User: The target is DinB-like domain-containing protein.

Target sequence: MSITHQLAKHNREVYFGGNWTTVNFRDTLADVTWEQATTKIYDLNTIAALVYHMTYYMEPIRKVLQGGALVASDKQSWETPVIASEAEWKALLEKVLQEAEQLHAAITQLEDGVLESHFTDEKYGNYFRNLVGLSEHTHYHLGQIVIIKKVIQAQQATA

Starting binder: SEELAALEAVREIGRQFKPVPPNDTPRTRRISRFVDAMLADVEAGKLSALNALALARQAVWQEEPSDDPDDYGALNPEARLRRLR

Computed backbone of the complex, before any changes:
Amino acid sequence: MSITHQLAKHNREVYFGGNWTTVNFRDTLADVTWEQATTKIYDLNTIAALVYHMTYYMEPIRKVLQGGALVASDKQSWETPVIASEAEWKALLEKVLQEAEQLHAAITQLEDGVLESHFTDEKYGNYFRNLVGLSEHTHYHLGQIVIIKKVIQAQQATA
Amino acid sequence: SEELAALEAVREIGRQFKPVPPNDTPRTRRISRFVDAMLADVEAGKLSALNALALARQAVWQEEPSDDPDDYGALNPEARLRRLR
């Protein structure tokens, strides 16, 4: 299995499972309702804000892998869409999983030699650094979501 | 016990981020409010001490949005480190 295929597998496992943390996006969010996802506790970011933020980078990165320019900003990653129904929440989650499948496909198309190239600009490091960083960043925020979910659900059980 | 150790750890975070000069900043005020609210809920039985510690650590490490147009996100640590100086 090439390095690019291993990176693709690694990133996909963040969303669909099989990784070393035993935590993945799909299963973690399966029992989160839209009300829970938009609940703000202790002035922390909501689950919806974290979901949008951590998954925002998949499409910009996929576009670069496909030969396009890098169009992304940290500010835009926090511009969470309004979620006012379960249907809107489930649509966001489904869009994330579809983007994860598209990103997996794009990573597997890379030749291993591309991984050492600058990711659009020297200041962003190489492709390998950014693909590892993407998975790392997603896992970090997924861990935050697990804790926030646990607290919200525990508080509802005692209400 | 584990609960008592966690409660003391939350209190220690509160002491470390107490918003008094020279450390009276928007960040220390935010963290101090988090810790105060969490300790009140632990005392009221609405939050376990272990969960309060986990959340207090998240509050310390919560990312601040960046207005730098060259910062495309958490994947550019050099730009972020320059901003923290």

All structures and binding changes here are computed predictions, not measurements.

What does A37R do?

Expert: The binder's Ala37, in helix 2, rests against target Tyr42. The variant scores level with the starting design. Arginine keeps that contact and adds a salt bridge to target Asp43, perhaps too exposed to matter. The start remains the parent sequence.

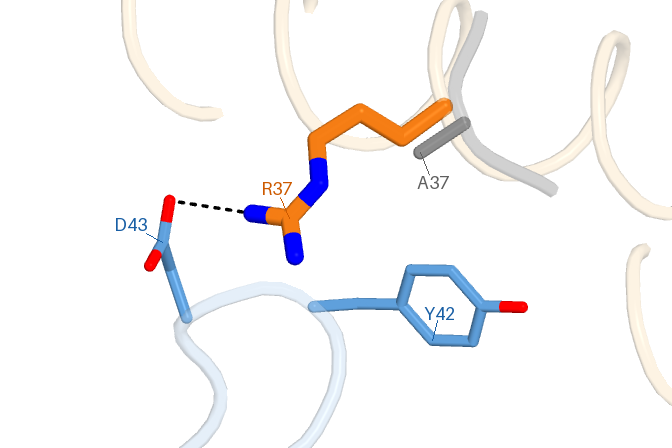
A37R beside target Tyr42 and Asp43, with the old side chain gray, the new one orange and target residues blue. Throughout, dashed lines are the polar contacts of just the one model drawn; the text goes by what most predictions agree on, which may be fewer bonds.

User: What about R33E, in the same helix?

Expert: Binder Arg33 only grazes target Asp43. The prediction hardly moves. Glutamate finds no lasting partner, and the binder's helix 3 loses packing against target Ile147 while contacts form with Leu44 and Asn45. This charge seems to matter little.

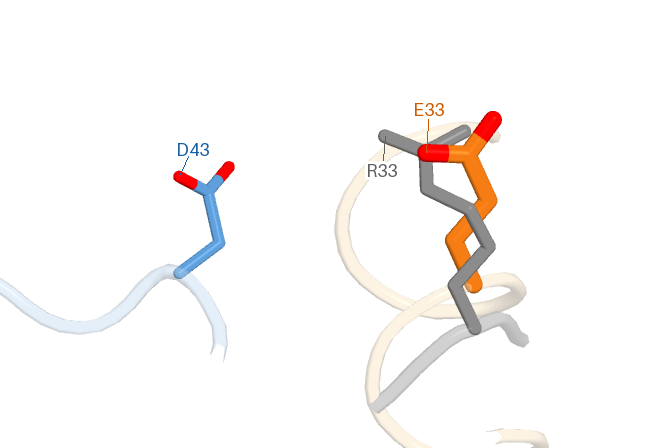
R33E near target Asp43.

User: And G73Y?

Expert: Gly73, in the binder's long loop, brushes target Tyr57 and Asp74. The swap is computed to be neutral. Tyrosine packs against target His137, but the added contact brings no evident benefit.

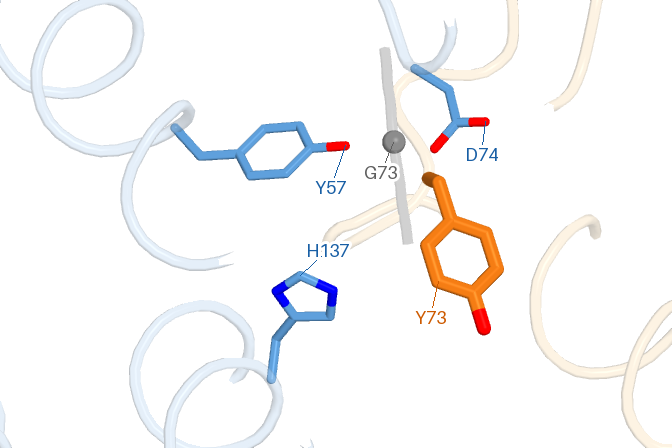
G73Y with target Tyr57, Asp74 and His137.

User: How does E63D+Y72K fare?

Expert: In that loop, Glu63 hydrogen-bonds to target His53, while Tyr72 bonds to target Asn130 and lies against Tyr57, Leu70, Ala72 and Tyr124. The pair roughly ties with the parent sequence. Asp63 leans on target Trp78, and Lys72 keeps the Tyr124 contact and hydrogen-bonds to the backbone of target Ala72. New contacts may offset lost ones, though neither swap is tested alone.

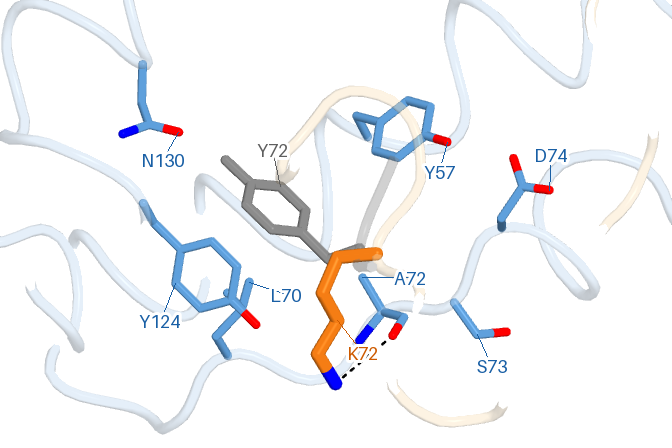
Y72K among target Tyr57, Leu70, Ala72, Tyr124 and Asn130.

User: What happens with N51D?

Expert: Asn51, in the binder's helix 3, touches target Val151. This variant scores above the parent sequence. Aspartate keeps the contact and forms a salt bridge with target Lys150, probably helping by adding a complementary charge without extra bulk. The backbone of binder Lys46 also gains a hydrogen bond to target Gln155. N51D is carried forward.

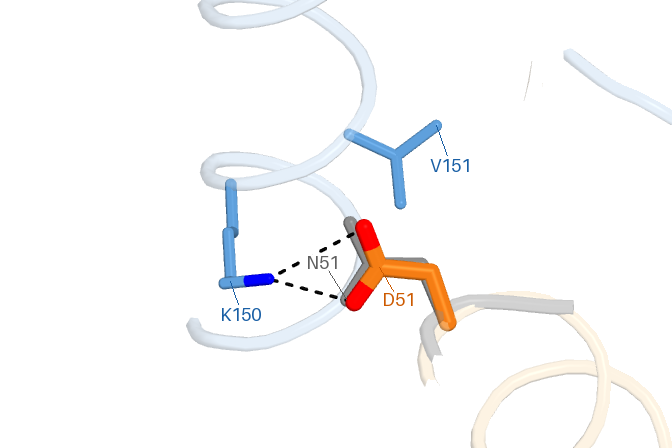
N51D beside target Lys150 and Val151.

User: And M38E?

Expert: Met38, in the binder's helix 2, lies against target Tyr42. The variant is predicted to bind far more weakly. It yields no reliable bound structure, so its contacts are unknown. Plausibly, a charge is costly where a nonpolar chain covered the aromatic ring. Methionine stays.

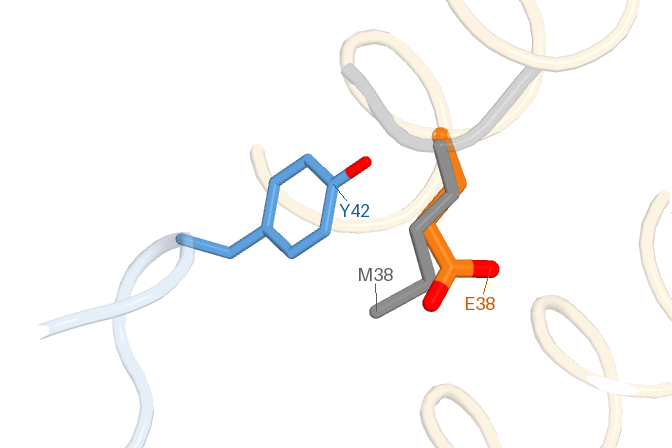
M38E with target Tyr42.

User: What does A37F do?

Expert: Binder Ala37 meets target Tyr42 with just a methyl group. Phenylalanine comes out behind in the prediction and is dropped. It still touches Tyr42, so the contacts don't explain the loss. Since flexible arginine is tolerated, a rigid ring may be harder to accommodate.

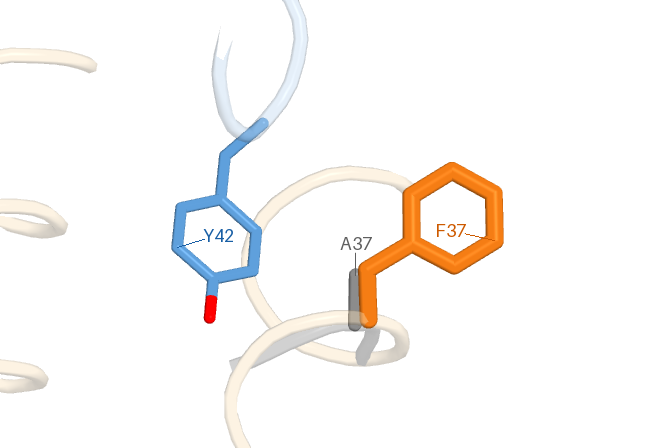
A37F beside target Tyr42.

User: How about A74F?

Expert: Ala74, in the binder's loop, touches target His137. The score is essentially unchanged. The ring also reaches target Tyr57, Ile61, Gly133 and Leu134, but binder Tyr72 loses some packing and binder Asp70 loses its backbone hydrogen bond to target Tyr124. These changes may cancel.

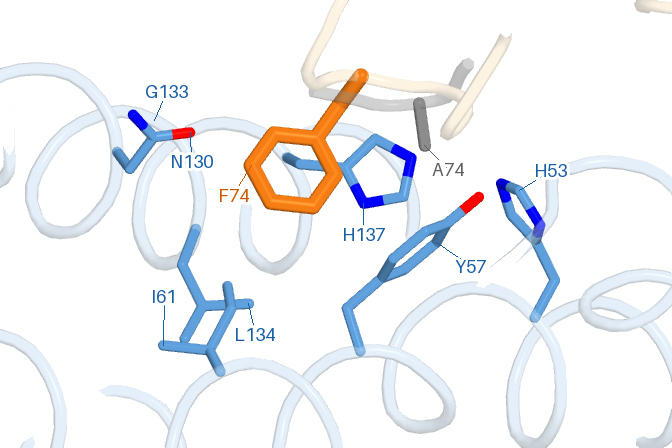
A74F among target Tyr57, Ile61, Gly133, Leu134 and His137.

User: And A74P?

Expert: The parent sequence still has Ala74 against target His137. Proline is computed to make no real difference. It adds contact with target Tyr57, while the same Asp70 hydrogen bond disappears. The loop apparently tolerates a restricted backbone here.

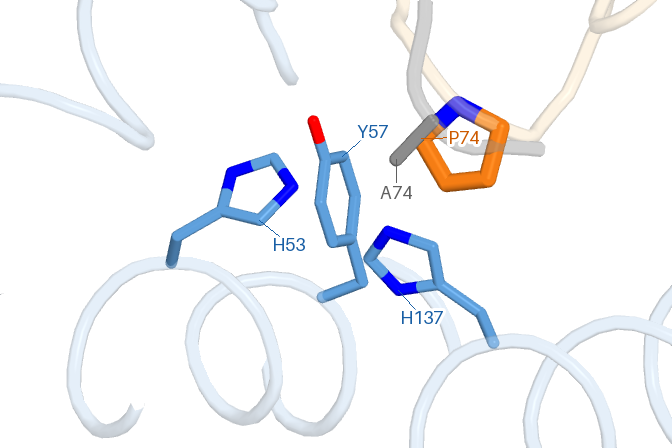
A74P with target His53, Tyr57 and His137.

User: What about E63S+A74W?

Expert: Binder Glu63 now rests on target Trp78, and binder Ala74 on target His137. The combination comes out even in the prediction. Serine has no stable target contact, while tryptophan covers the patch that phenylalanine reached. Binder Tyr72 loses its hydrogen bond to target Asn130, again suggesting a trade within the loop.

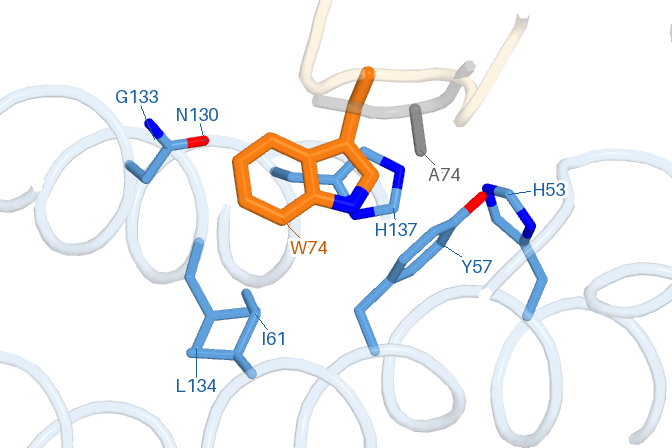
A74W among target Tyr57, Ile61, Asn130, Leu134 and His137.

User: And A74I?

Expert: This again replaces the binder alanine touching target His137. It scores about the same as the parent sequence. Isoleucine adds target Tyr57 and Leu134 as neighbors, while binder Asp70 and Tyr72 give up contacts. Larger residues here seem only to redistribute the loop's contacts, and alanine stays.

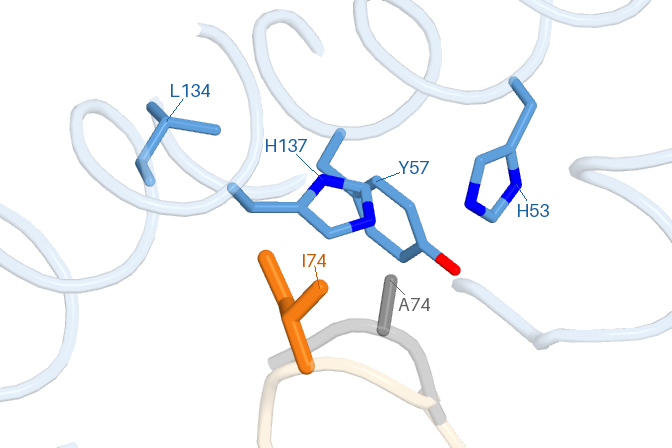
A74I with target His53, Tyr57, Leu134 and His137.

User: What does D51V do?

Expert: Binder Asp51 pairs with target Lys150 and touches Val151. Valine is inferior by the score. The salt bridge vanishes, Val151 is only grazed, and binder Lys46 loses its bond to target Gln155. New hydrogen bonds elsewhere apparently fail to compensate. Aspartate stays, and its lead over both asparagine and valine points to its charge.

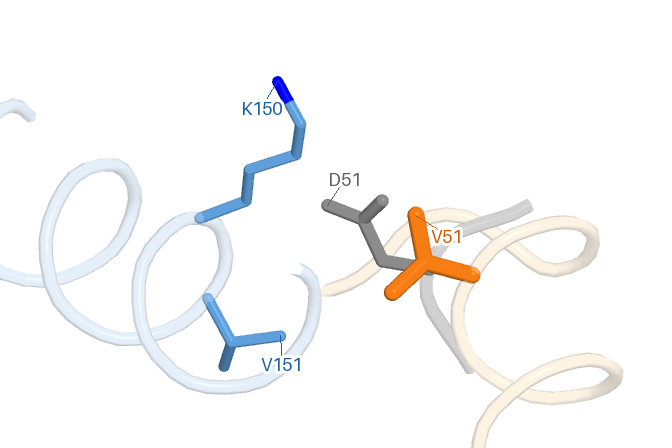
D51V beside target Lys150 and Val151.

User: How does L75D fare?

Expert: Leu75, in the binder's loop, sits against target Ile61 and Gly133. The swap is computed to be unfavorable. Aspartate hydrogen-bonds to target His53, His137 and His141, while binder Gln62 loses contacts with target Leu44 and Asn45. Stripping water from a carboxylate and giving up nonpolar packing may cost more than those bonds return. Leucine stays.

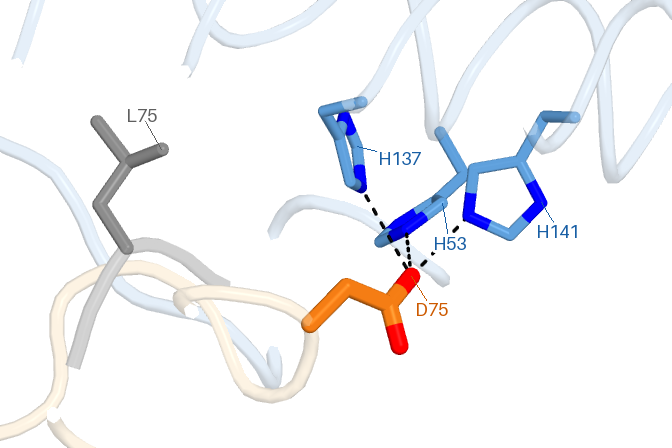
L75D with target His53, His137 and His141, the old binder overlaid on the new pose.

User: And Q58I?

Expert: Gln58, in the binder's helix 3, lies against target Gln144. This variant is predicted to bind more tightly. Isoleucine keeps that neighbor and also reaches target Ile147 and Ile148, whose nonpolar surface probably suits it better than an amide. Q58I joins N51D in the parent sequence.

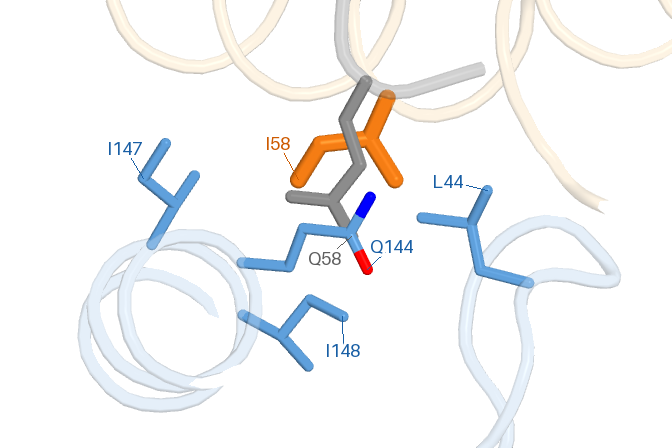
Q58I among target Leu44, Gln144, Ile147 and Ile148.

User: What happens with F34A+R80G?

Expert: Binder Phe34, in helix 2, covers target Tyr42, Asp43 and Leu44, while binder Arg80, in helix 4, skims target His137. The pair comes out ahead in the prediction. Ala34 touches only Tyr42, and Gly80 has no lasting target contact. Among other shifts, binder Leu55 trades target Ile41 for Ile147, and binder Asp70 regains its bond to target Tyr124. Smaller residues may let the binder settle differently, but neither swap can be credited alone. Both are carried forward.

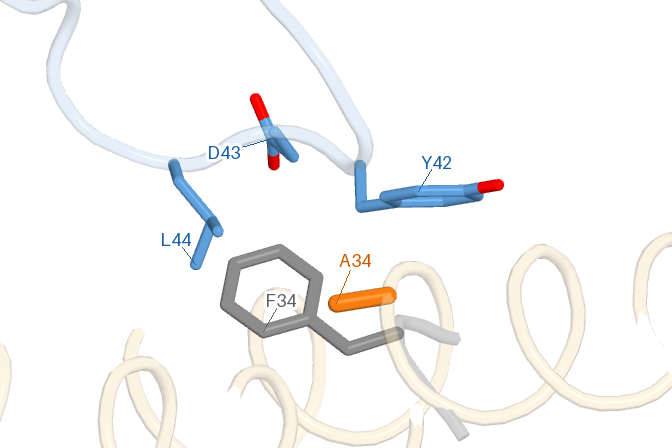
F34A beside target Tyr42, Asp43 and Leu44.

User: What about M38I+W61H?

Expert: Binder Met38 rests on target Tyr42, and binder Trp61, in helix 3, brushes target Tyr140. The score holds steady, so neither swap is kept. Isoleucine preserves the Tyr42 contact, histidine grazes target Tyr140 and Gln144, and binder Leu55 and Glu63 shed contacts. Set beside M38E, this suggests that nonpolar character matters more than exact shape at position 38.

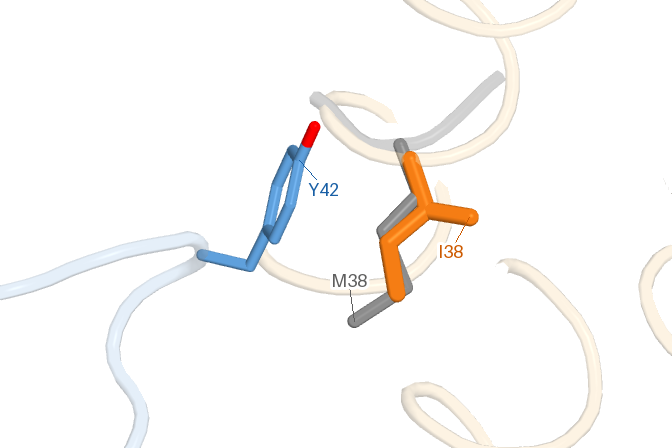
M38I beside target Tyr42.

User: And L55F?

Expert: Leu55, in the binder's helix 3, nestles among target Tyr42, Leu44, Ile147, Ile148 and Val151. The variant scores far below the parent sequence. Phenylalanine gains target Ile41 but loses Ile147, and the contacts of binder Lys46 with target Gln155 and binder Leu75 with target His137 disappear. The ring may be too bulky for this pocket, disturbing the wider interface. Leucine stays.

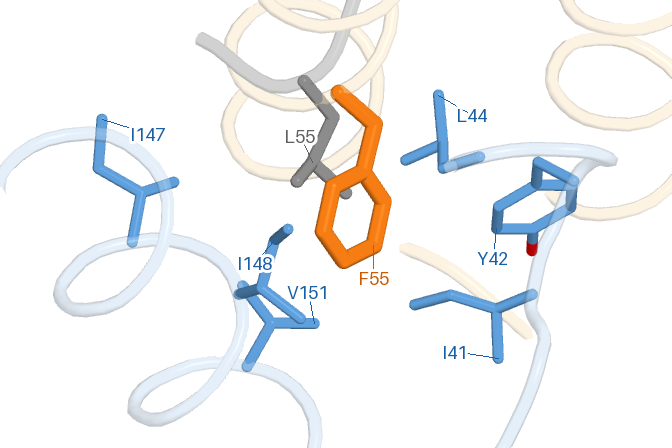
L55F among target Ile41, Tyr42, Leu44, Ile147, Ile148 and Val151.

User: Which design is best overall, and what does this target want?

Expert: The best carries F34A+N51D+Q58I+R80G. It scores far above the start, and its interface is predicted with confidence.

Final binder: SEELAALEAVREIGRQFKPVPPNDTPRTRRISRAVDAMLADVEAGKLSALDALALARIAVWQEEPSDDPDDYGALNPEAGLRRLR

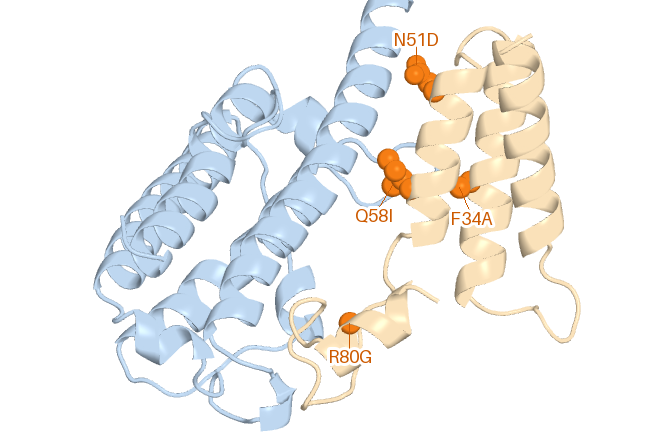
The final complex, with the target pale blue, the binder pale orange and side chains that differ from the start as orange spheres.

The predictions favor well-fitted nonpolar side chains against target Tyr42 and the helix bearing Ile147, Ile148 and Val151. On the binder, that means leucine at 55, isoleucine at 58, and methionine or perhaps isoleucine at 38. They also favor aspartate at 51, facing target Lys150, and binder Ala34 and Gly80 taken together. In the binder's loop, leucine is preferred to aspartate at 75, while the swaps at 63 and 72 to 74 are tolerated without gain.

The predictions argue against acidic residues at binder positions 38 and 75, phenylalanine at 37 or 55, and removing the charge at 51.